# Side-chain swaps in a minibinder against a Desulfosarcina DUF5619 protein

The starting design is an 88-residue minibinder that lays its first strand alongside a strand of its target, a DUF5619 domain-containing protein from Desulfosarcina.

Target sequence: MAKAPLKYQLINPLKIKSEQSDLDFTAARSMAEEKVKSLCPDPKLVSWYDATTGESHPKAECAGSGKPGWLNYAESCRCDTTVDINDEQYVFIYLTQP

Starting design: MKEVMEFIRDVMEYLLKEQGAKKVRYELDLDEKTVTLFIPLPEGREPITINLDASKGMKKLIKEGRKAFKKHFKGYEDFIEKQEKKFQ

This is the structural model for those sequences.
């Protein structure tokens, strides 16, 4: 299984595939920031998920819904844009301002 | 792709304000340059999924949008004409 299947209904994802075989979190975050800044006027990073390590912000806490904490938090903050790198390998969720 | 994002935002606003949509969601594939809109409808109706090719410029994208809106909505012509002027 070379790539993870899509697991979640993400918030308006901008989907990217990276050819870089060793994409780490720092590089993924920089890639997401560059892309979202080029398309949206004032993006603010609210939450993220790194499938390669299982780490997230905020930490996942399932309150009986099955929805991960990083997604639930982003929805409660009314985030409107996601950068999805390599089919949920790295997920960065933003609030953008018109 | 900046103009594509502007068009997507305009479409979402139009659907929410003028066509009665409660929620509109999109996906944008930045490599294939495709837009997918997901438009849930009231109980008893199947949700609308609209796929658009964004790889061939804004004129073509809006033309595909017009065809899709013709299939699913009424009263869309003024909105589409505004988009055609905006993104010449």
């Amino acid at each position: 299984m070379a790539k993870a299947p899509l697991k979640y209904q993400l918030i308006n994802p901008l989907k990217i595939k990276s050819e870089q075989s060793d994409l780490d979190f720092t590089a993924a975050r920089s890639m997401a920031e560059e892309k979202v800044k080029s398309l949206c006027p004032d993006p603010k990073l609210v939450s993220w998920y790194d499938a390669t390590t299982g780490e997230s912000h905020p930490k996942a806490e399932c309150a009986g819904s099955g929805k991960p904490g990083w997604l639930n938090y982003a929805e409660s903050c009314r985030c409107d844009t996601t950068v999805d790198i390599n089919d949920e390998q790295y997920v960065f969720i933003y609030l953008t301002q018109p | 792709m900046k103009e594509v994002m502007e068009f997507i935002r305009d479409v979402m606003e139009y659907l929410l304000k003028e066509q009665g949509a409660k929620k509109v969601r999109y996906e944008l594939d930045l490599d294939e340059k495709t837009v997918t809109l997901f438009i849930p409808l009231p109980e008893g109706r199947e949700p609308i999924t609209i796929n658009l090719d964004a790889s061939k410029g804004m004129k073509k994208l809006i033309k595909e949008g017009r065809k899709a809106f013709k299939k699913h909505f009424k009263g869309y012509e003024d909105f589409i004409e505004k988009q055609e002027k905006k993104f010449q």

Binder L28 and L30 pair backbone to backbone with the target across P13 and K15. Their side chains, with binder M5, cover a largely nonpolar patch formed by target L14, I16, K35 and L39. Binder R9, Y26 and D31 add hydrogen bonds to target L39, N12 and K17, respectively. All structures and binding effects here are model predictions, and experiments might show otherwise. Each mutant is built on the incumbent, the best design so far, and compared with it.

1. The binder is modified through K2R+E27D+L28K, and its predicted affinity falls sharply. No reliable binding position emerges. Binder L28 rests against target L14, where a charged lysine is probably unwelcome, and the shorter aspartate at 27 may lose its reach to target P13.

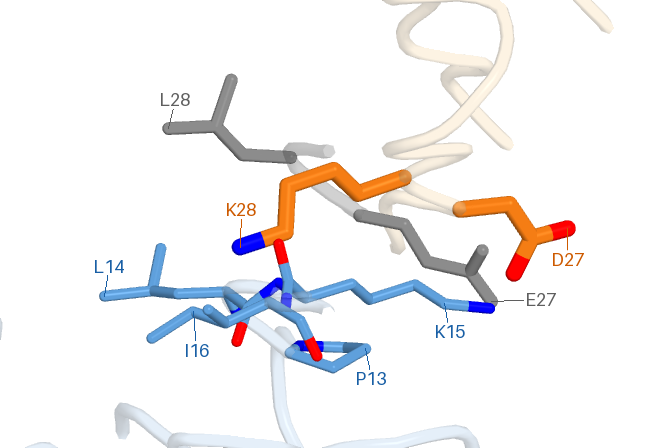
Swaps L28K and E27D, overlaid on the incumbent's pose beside target P13, L14, K15 and I16, with old side chains gray, new ones orange and target residues blue. These views use one predicted model apiece and draw its polar contacts as dashes; a bond that most other predictions lack is treated as absent in the text.

2. R9G+E27I+L30V leaves the modelled hold on the target much looser. The complex has no dependable arrangement. Glycine cannot supply the hydrogen bond from binder R9 to the backbone of target L39, and valine may be too short to span the patch under binder L30.

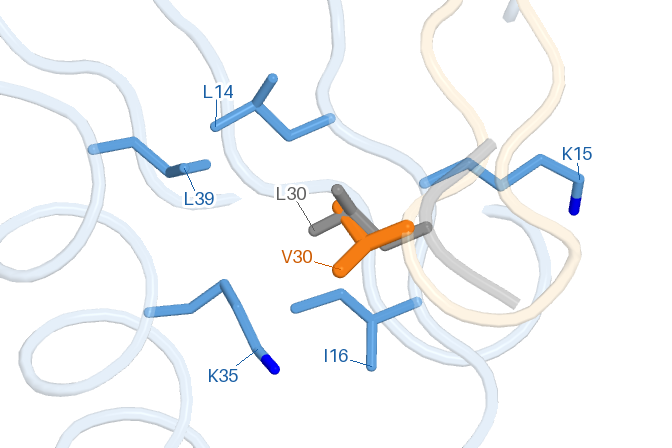
Swap L30V with target L14, K15, I16, K35 and L39.

3. The K2E+Y26H+A54N variant's affinity is estimated to be far below the incumbent's. Its placement is uncertain. Of the replaced residues, only binder Y26 has substantial contact, with target N12, so the smaller, more polar histidine is a plausible cause, though it is not tested alone.

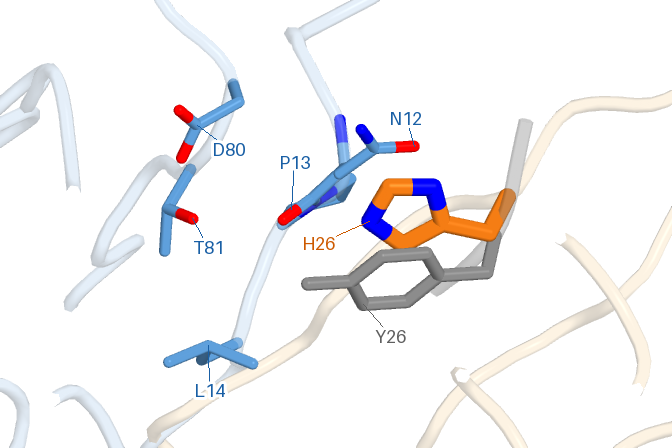
Swap Y26H, overlaid on the incumbent's pose near target N12, P13 and L14.

4. If V24S+E27W+L28W is applied, binding is expected to drop steeply. The model cannot place the binder with confidence. Binder E27 and L28 lie against target P13 and L14, and adjacent tryptophans may be too bulky to let the strands pair.

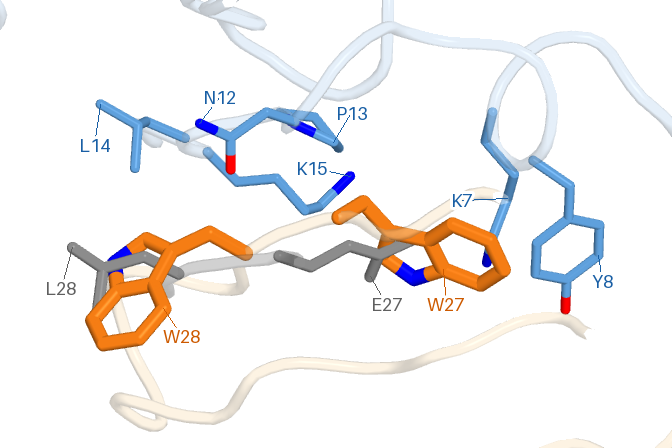
Swaps E27W and L28W near target N12, P13, L14 and K15.

5. Mutant M1N+Y26F+E27Q shows greatly diminished predicted binding. No convincing complex forms. Binder M1 only grazes target L39, the ring beside target N12 is kept, and glutamine is about the size of the glutamate on target P13. The contacts do not explain so large a loss.

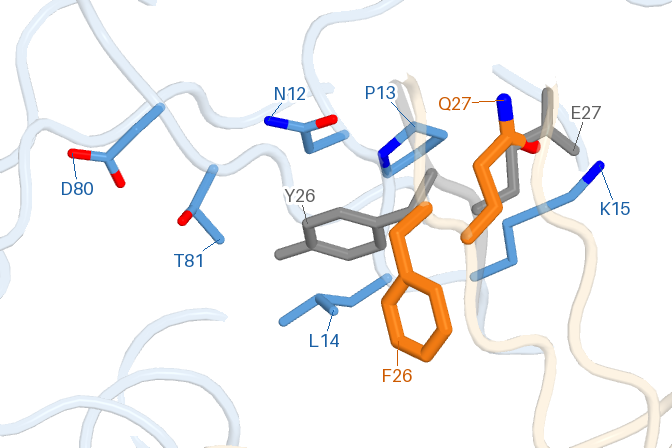
Swaps Y26F and E27Q, overlaid on the incumbent's pose near target N12, P13, L14 and K15.

6. With M1F+M5A+L30I, the binder's computed affinity falls a long way. The docking is unresolved. Binder M5 and L30 both reach target L14 and L39. Alanine removes most of one side chain and isoleucine branches the other closer to the backbone, which together probably leave the patch poorly covered.

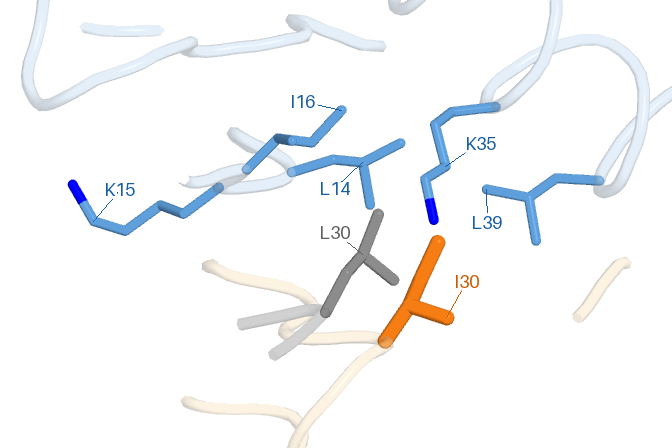
Swap L30I with target L14, K15, I16, K35 and L39.

7. M1W+M5A+D29N leaves the predicted grip far weaker. Again the binder finds no settled position. Binder M1 and D29 merely brush target L39 and K15, respectively, so suspicion falls on the loss of M5, for which a large tryptophan nearby appears to be no substitute.

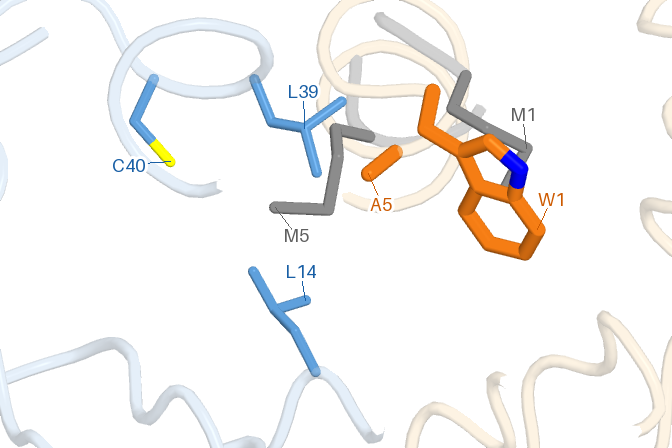
Swaps M5A and M1W, overlaid on the incumbent's pose near target L14, L39 and C40.

8. The R25Y+L28I+L30Q variant's affinity is estimated to be much lower than the incumbent's. No trustworthy pose results. The swaps replace binder R25 beside target Q9, reshape the side chain on target L14 and bring a polar amide to target I16 and L39. Any of these could contribute.

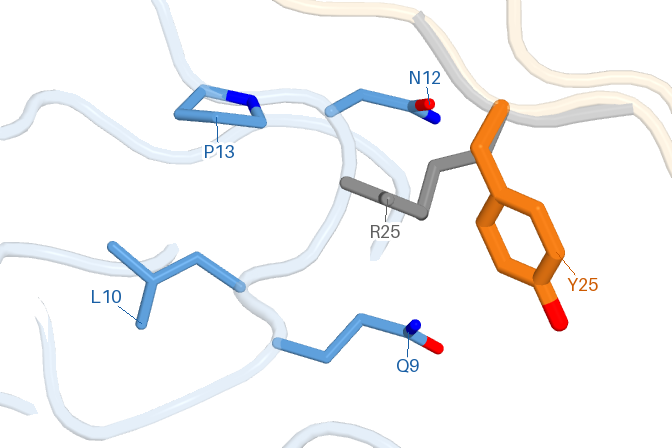
Swap R25Y, overlaid on the incumbent's pose near target Q9, L10, N12 and P13.

9. If E3N+Y26F+E27M is applied, binding is predicted to go up. Binder F26 keeps the backbone hydrogen bond and packing with target N12 and now also meets target L14. Binder M27 extends from target P13 to K15, whose side chain offers a nonpolar stem. Binder N3 stays clear of the target, and binder R25 loses its packing against target Q9. A more hydrophobic strand probably explains the gain, although Y26F also appears in mutant 5 and is evidently no guarantee. All three swaps carry forward into the new incumbent.

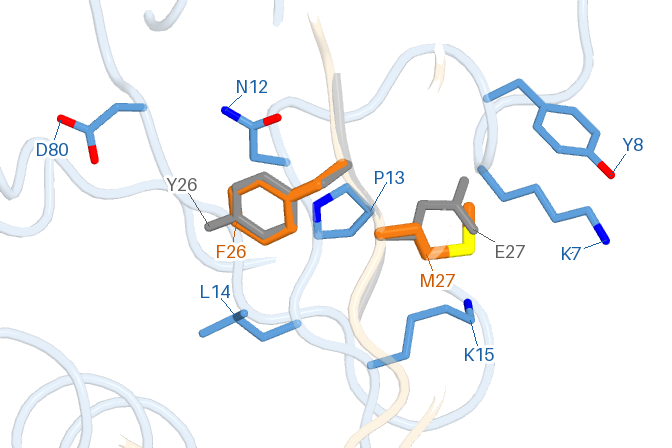
Swaps Y26F and E27M near target N12, P13, L14 and K15.

10. In mutant K23R+Y76P+K86R, predicted binding is roughly preserved. None of these positions makes lasting contact with the target before or after the swaps, which fits the flat result. The incumbent stays.

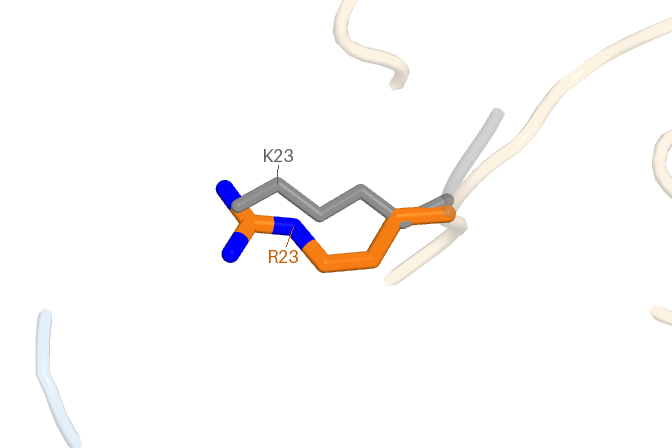
Swap K23R, with no target residue close enough to be drawn.

11. The binder is altered through K2Y+F26Y+D29E, and its modelled affinity falls steeply. Its position becomes indeterminate. The restored hydroxyl may disturb the fit of binder F26 against target L14. However, the starting design docks with tyrosine here, so the swaps at the lightly touching positions 2 and 29 may share responsibility.

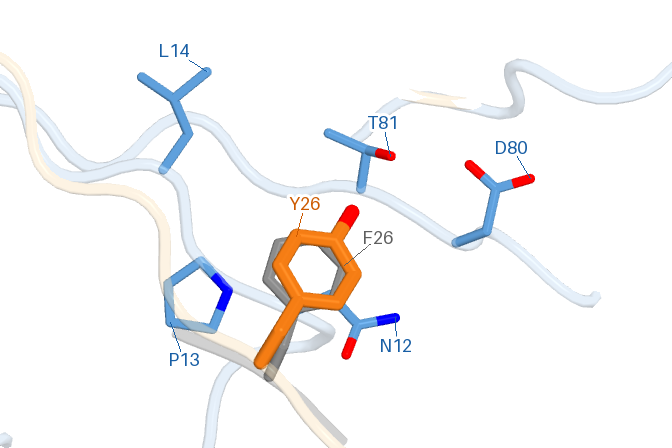
Swap F26Y near target N12, P13 and L14.

12. V24H+R25Y+D31F leaves the computed hold much looser. No credible docking remains. In the incumbent, binder R25 hydrogen-bonds to the backbone of target Y8 and L10, and binder D31 to that of target K17. Aromatic replacements probably cannot reproduce these polar anchors at the ends of the strand.

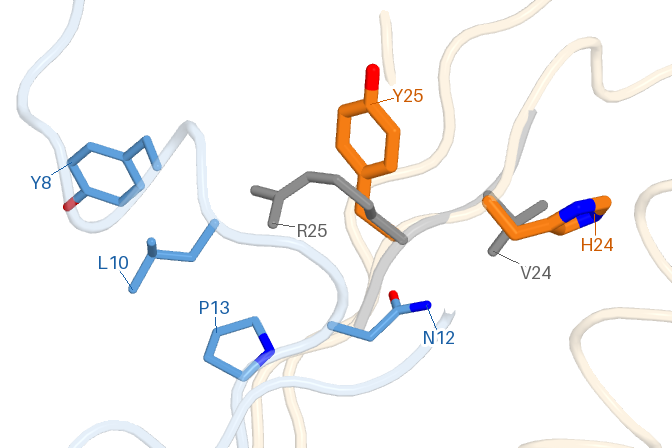
Swaps R25Y and V24H, overlaid on the incumbent's pose near target Y8, L10, N12 and P13.

13. The F26E+M27I+D29E variant's affinity is estimated to be far lower than the incumbent's. The partners adopt no reliable arrangement. Glutamate puts a charge where binder F26 meets target L14, and isoleucine may lack the reach of binder M27 across target P13 and K15.

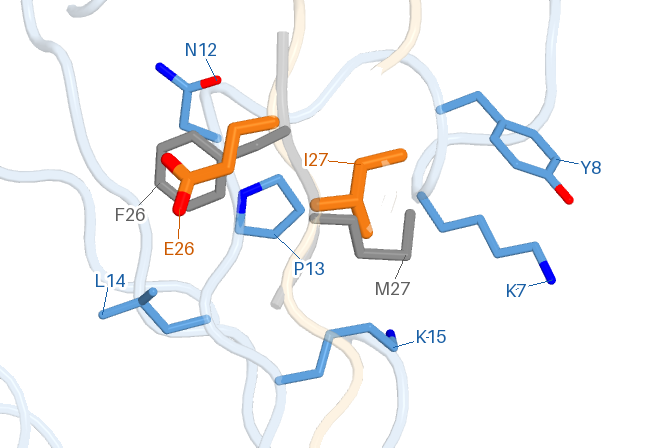
Swaps M27I and F26E, overlaid on the incumbent's pose near target N12, P13, L14 and K15.

14. If F26L+L28F+G65I is applied, binding is expected to go down sharply. The pose is left in doubt. Both binder residues on target L14 remain hydrophobic, suggesting that shape matters too. However, isoleucine at G65, in the second helix and away from the target, could instead disrupt the binder's fold.

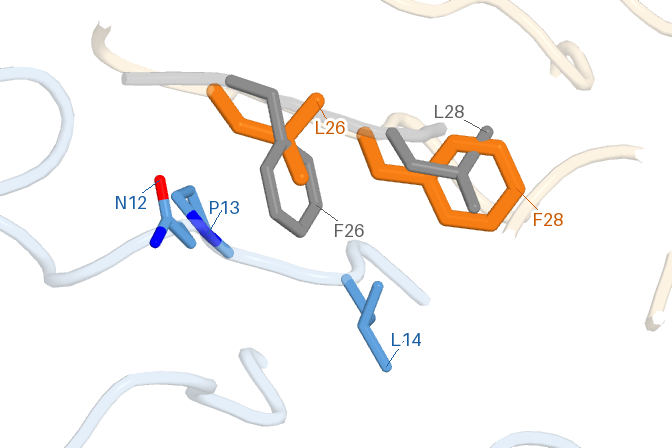
Swaps L28F and F26L, overlaid on the incumbent's pose near target N12, P13 and L14.

15. Mutant M5I+R9G+R25Q has strongly diminished predicted binding. No firm placement is found. Isoleucine may fit target L14 and L39 less well than binder M5, and glutamine may not reach the target backbone held by binder R25. Binder R9 only skims target L39 and C40, but glycine there could destabilize the first helix.

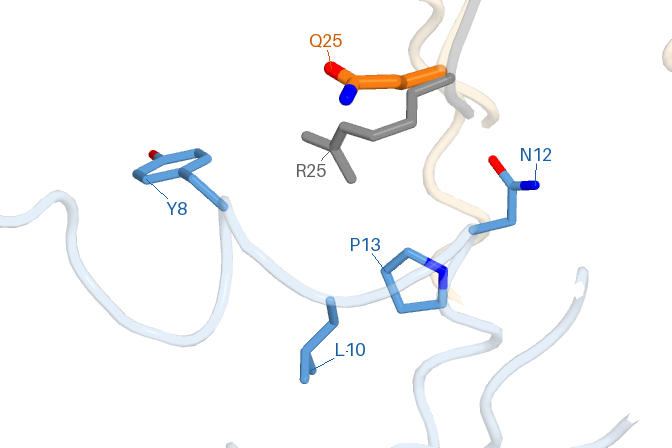
Swap R25Q, overlaid on the incumbent's pose near target Y8, L10, N12 and P13.

16. Under R9I+L30E+E32K, the binder's predicted affinity falls markedly. The model settles on no binding mode. Binder L30 lies against target I16, K35 and L39, while the other positions contribute little contact. Any attraction to target K35 probably fails to repay placing glutamate on this nonpolar surface.

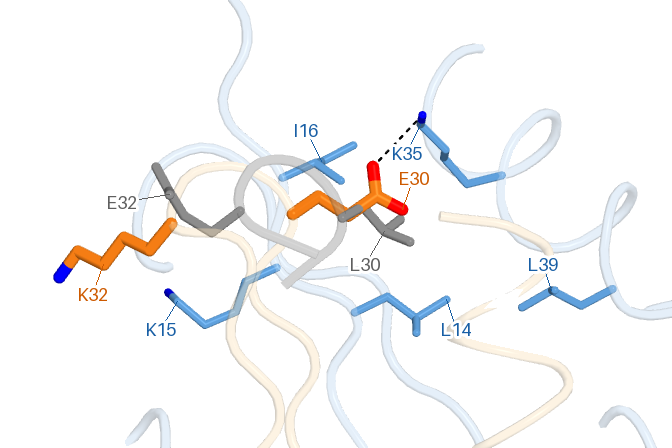
Swaps L30E and E32K near target L14, K15, I16, K35 and L39.

17. R9F+L28A+F38Y leaves the modelled hold looser than the incumbent's. The binder still docks, and its A28 keeps the backbone bonds to target P13 and K15 but loses the packing against target L14. Binder F9 only brushes target T81 and Q97, and binder Y38 grazes target Y8. The missing leucine contact is the likeliest cost.

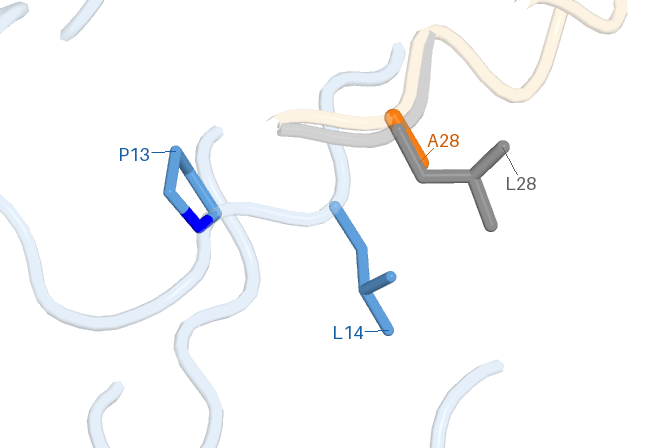
Swap L28A with target P13 and L14.

18. The M12Q+Y76P+D78K variant's affinity is estimated to be higher than the incumbent's. Binder Q12 touches target N12 as lightly as methionine does, and positions 76 and 78 remain off the interface. Elsewhere, binder R25 gains a hydrogen bond to the backbone of target K7 and packing against target Y8. The effect seems indirect, and the contacts do not reveal which swap causes it. All three are kept.

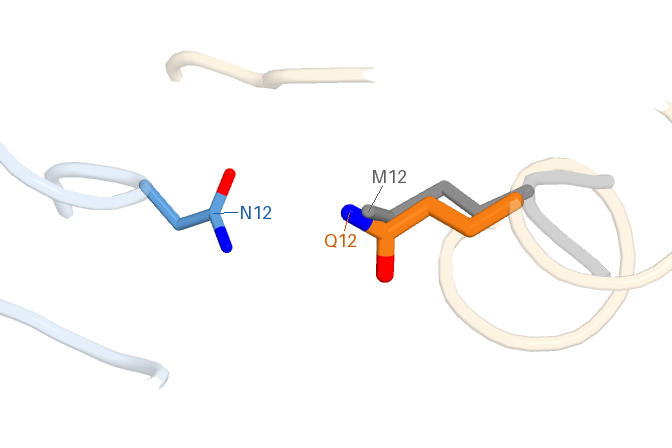
Swap M12Q with target N12.

The best design overall is mutant 18, carrying E3N+M12Q+Y26F+E27M+Y76P+D78K. It is predicted to bind far better than the starting design, with a confidently modelled interface.

Final design: MKNVMEFIRDVQEYLLKEQGAKKVRFMLDLDEKTVTLFIPLPEGREPITINLDASKGMKKLIKEGRKAFKKHFKGPEKFIEKQEKKFQ

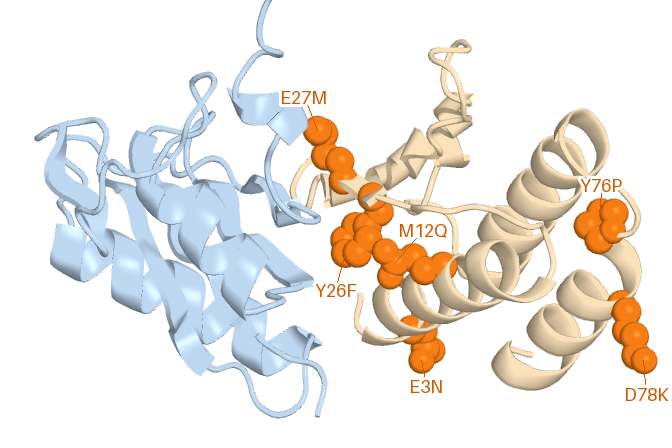
The whole final complex, with the target pale blue, the binder pale orange and side chains that differ from the start as orange spheres.

The predictions favor a binder strand that pairs with target P13 and K15 and covers the adjoining nonpolar patch. That means leucine at binder 28 on target L14, leucine at 30 on target I16, K35 and L39, and methionine at 5 on target L14 and L39. Phenylalanine at binder 26 with methionine at 27 extends the packing from target N12 to K15, and binder F38 rests against target Y8.

Around this core, the favored residues are polar. Binder R25 bonds to the backbone of target K7 and L10, binder D31 bonds to that of target K17, and binder R9 forms a salt bridge with target D80 and a hydrogen bond to target T81.

The predictions disfavor charged, polar or reshaped replacements for the two leucines, shortening or branching at binder 5, and loss of the arginines at 9 and 25. Because every mutant combines swaps, these preferences are inferred from recurring patterns and are not established for any single residue.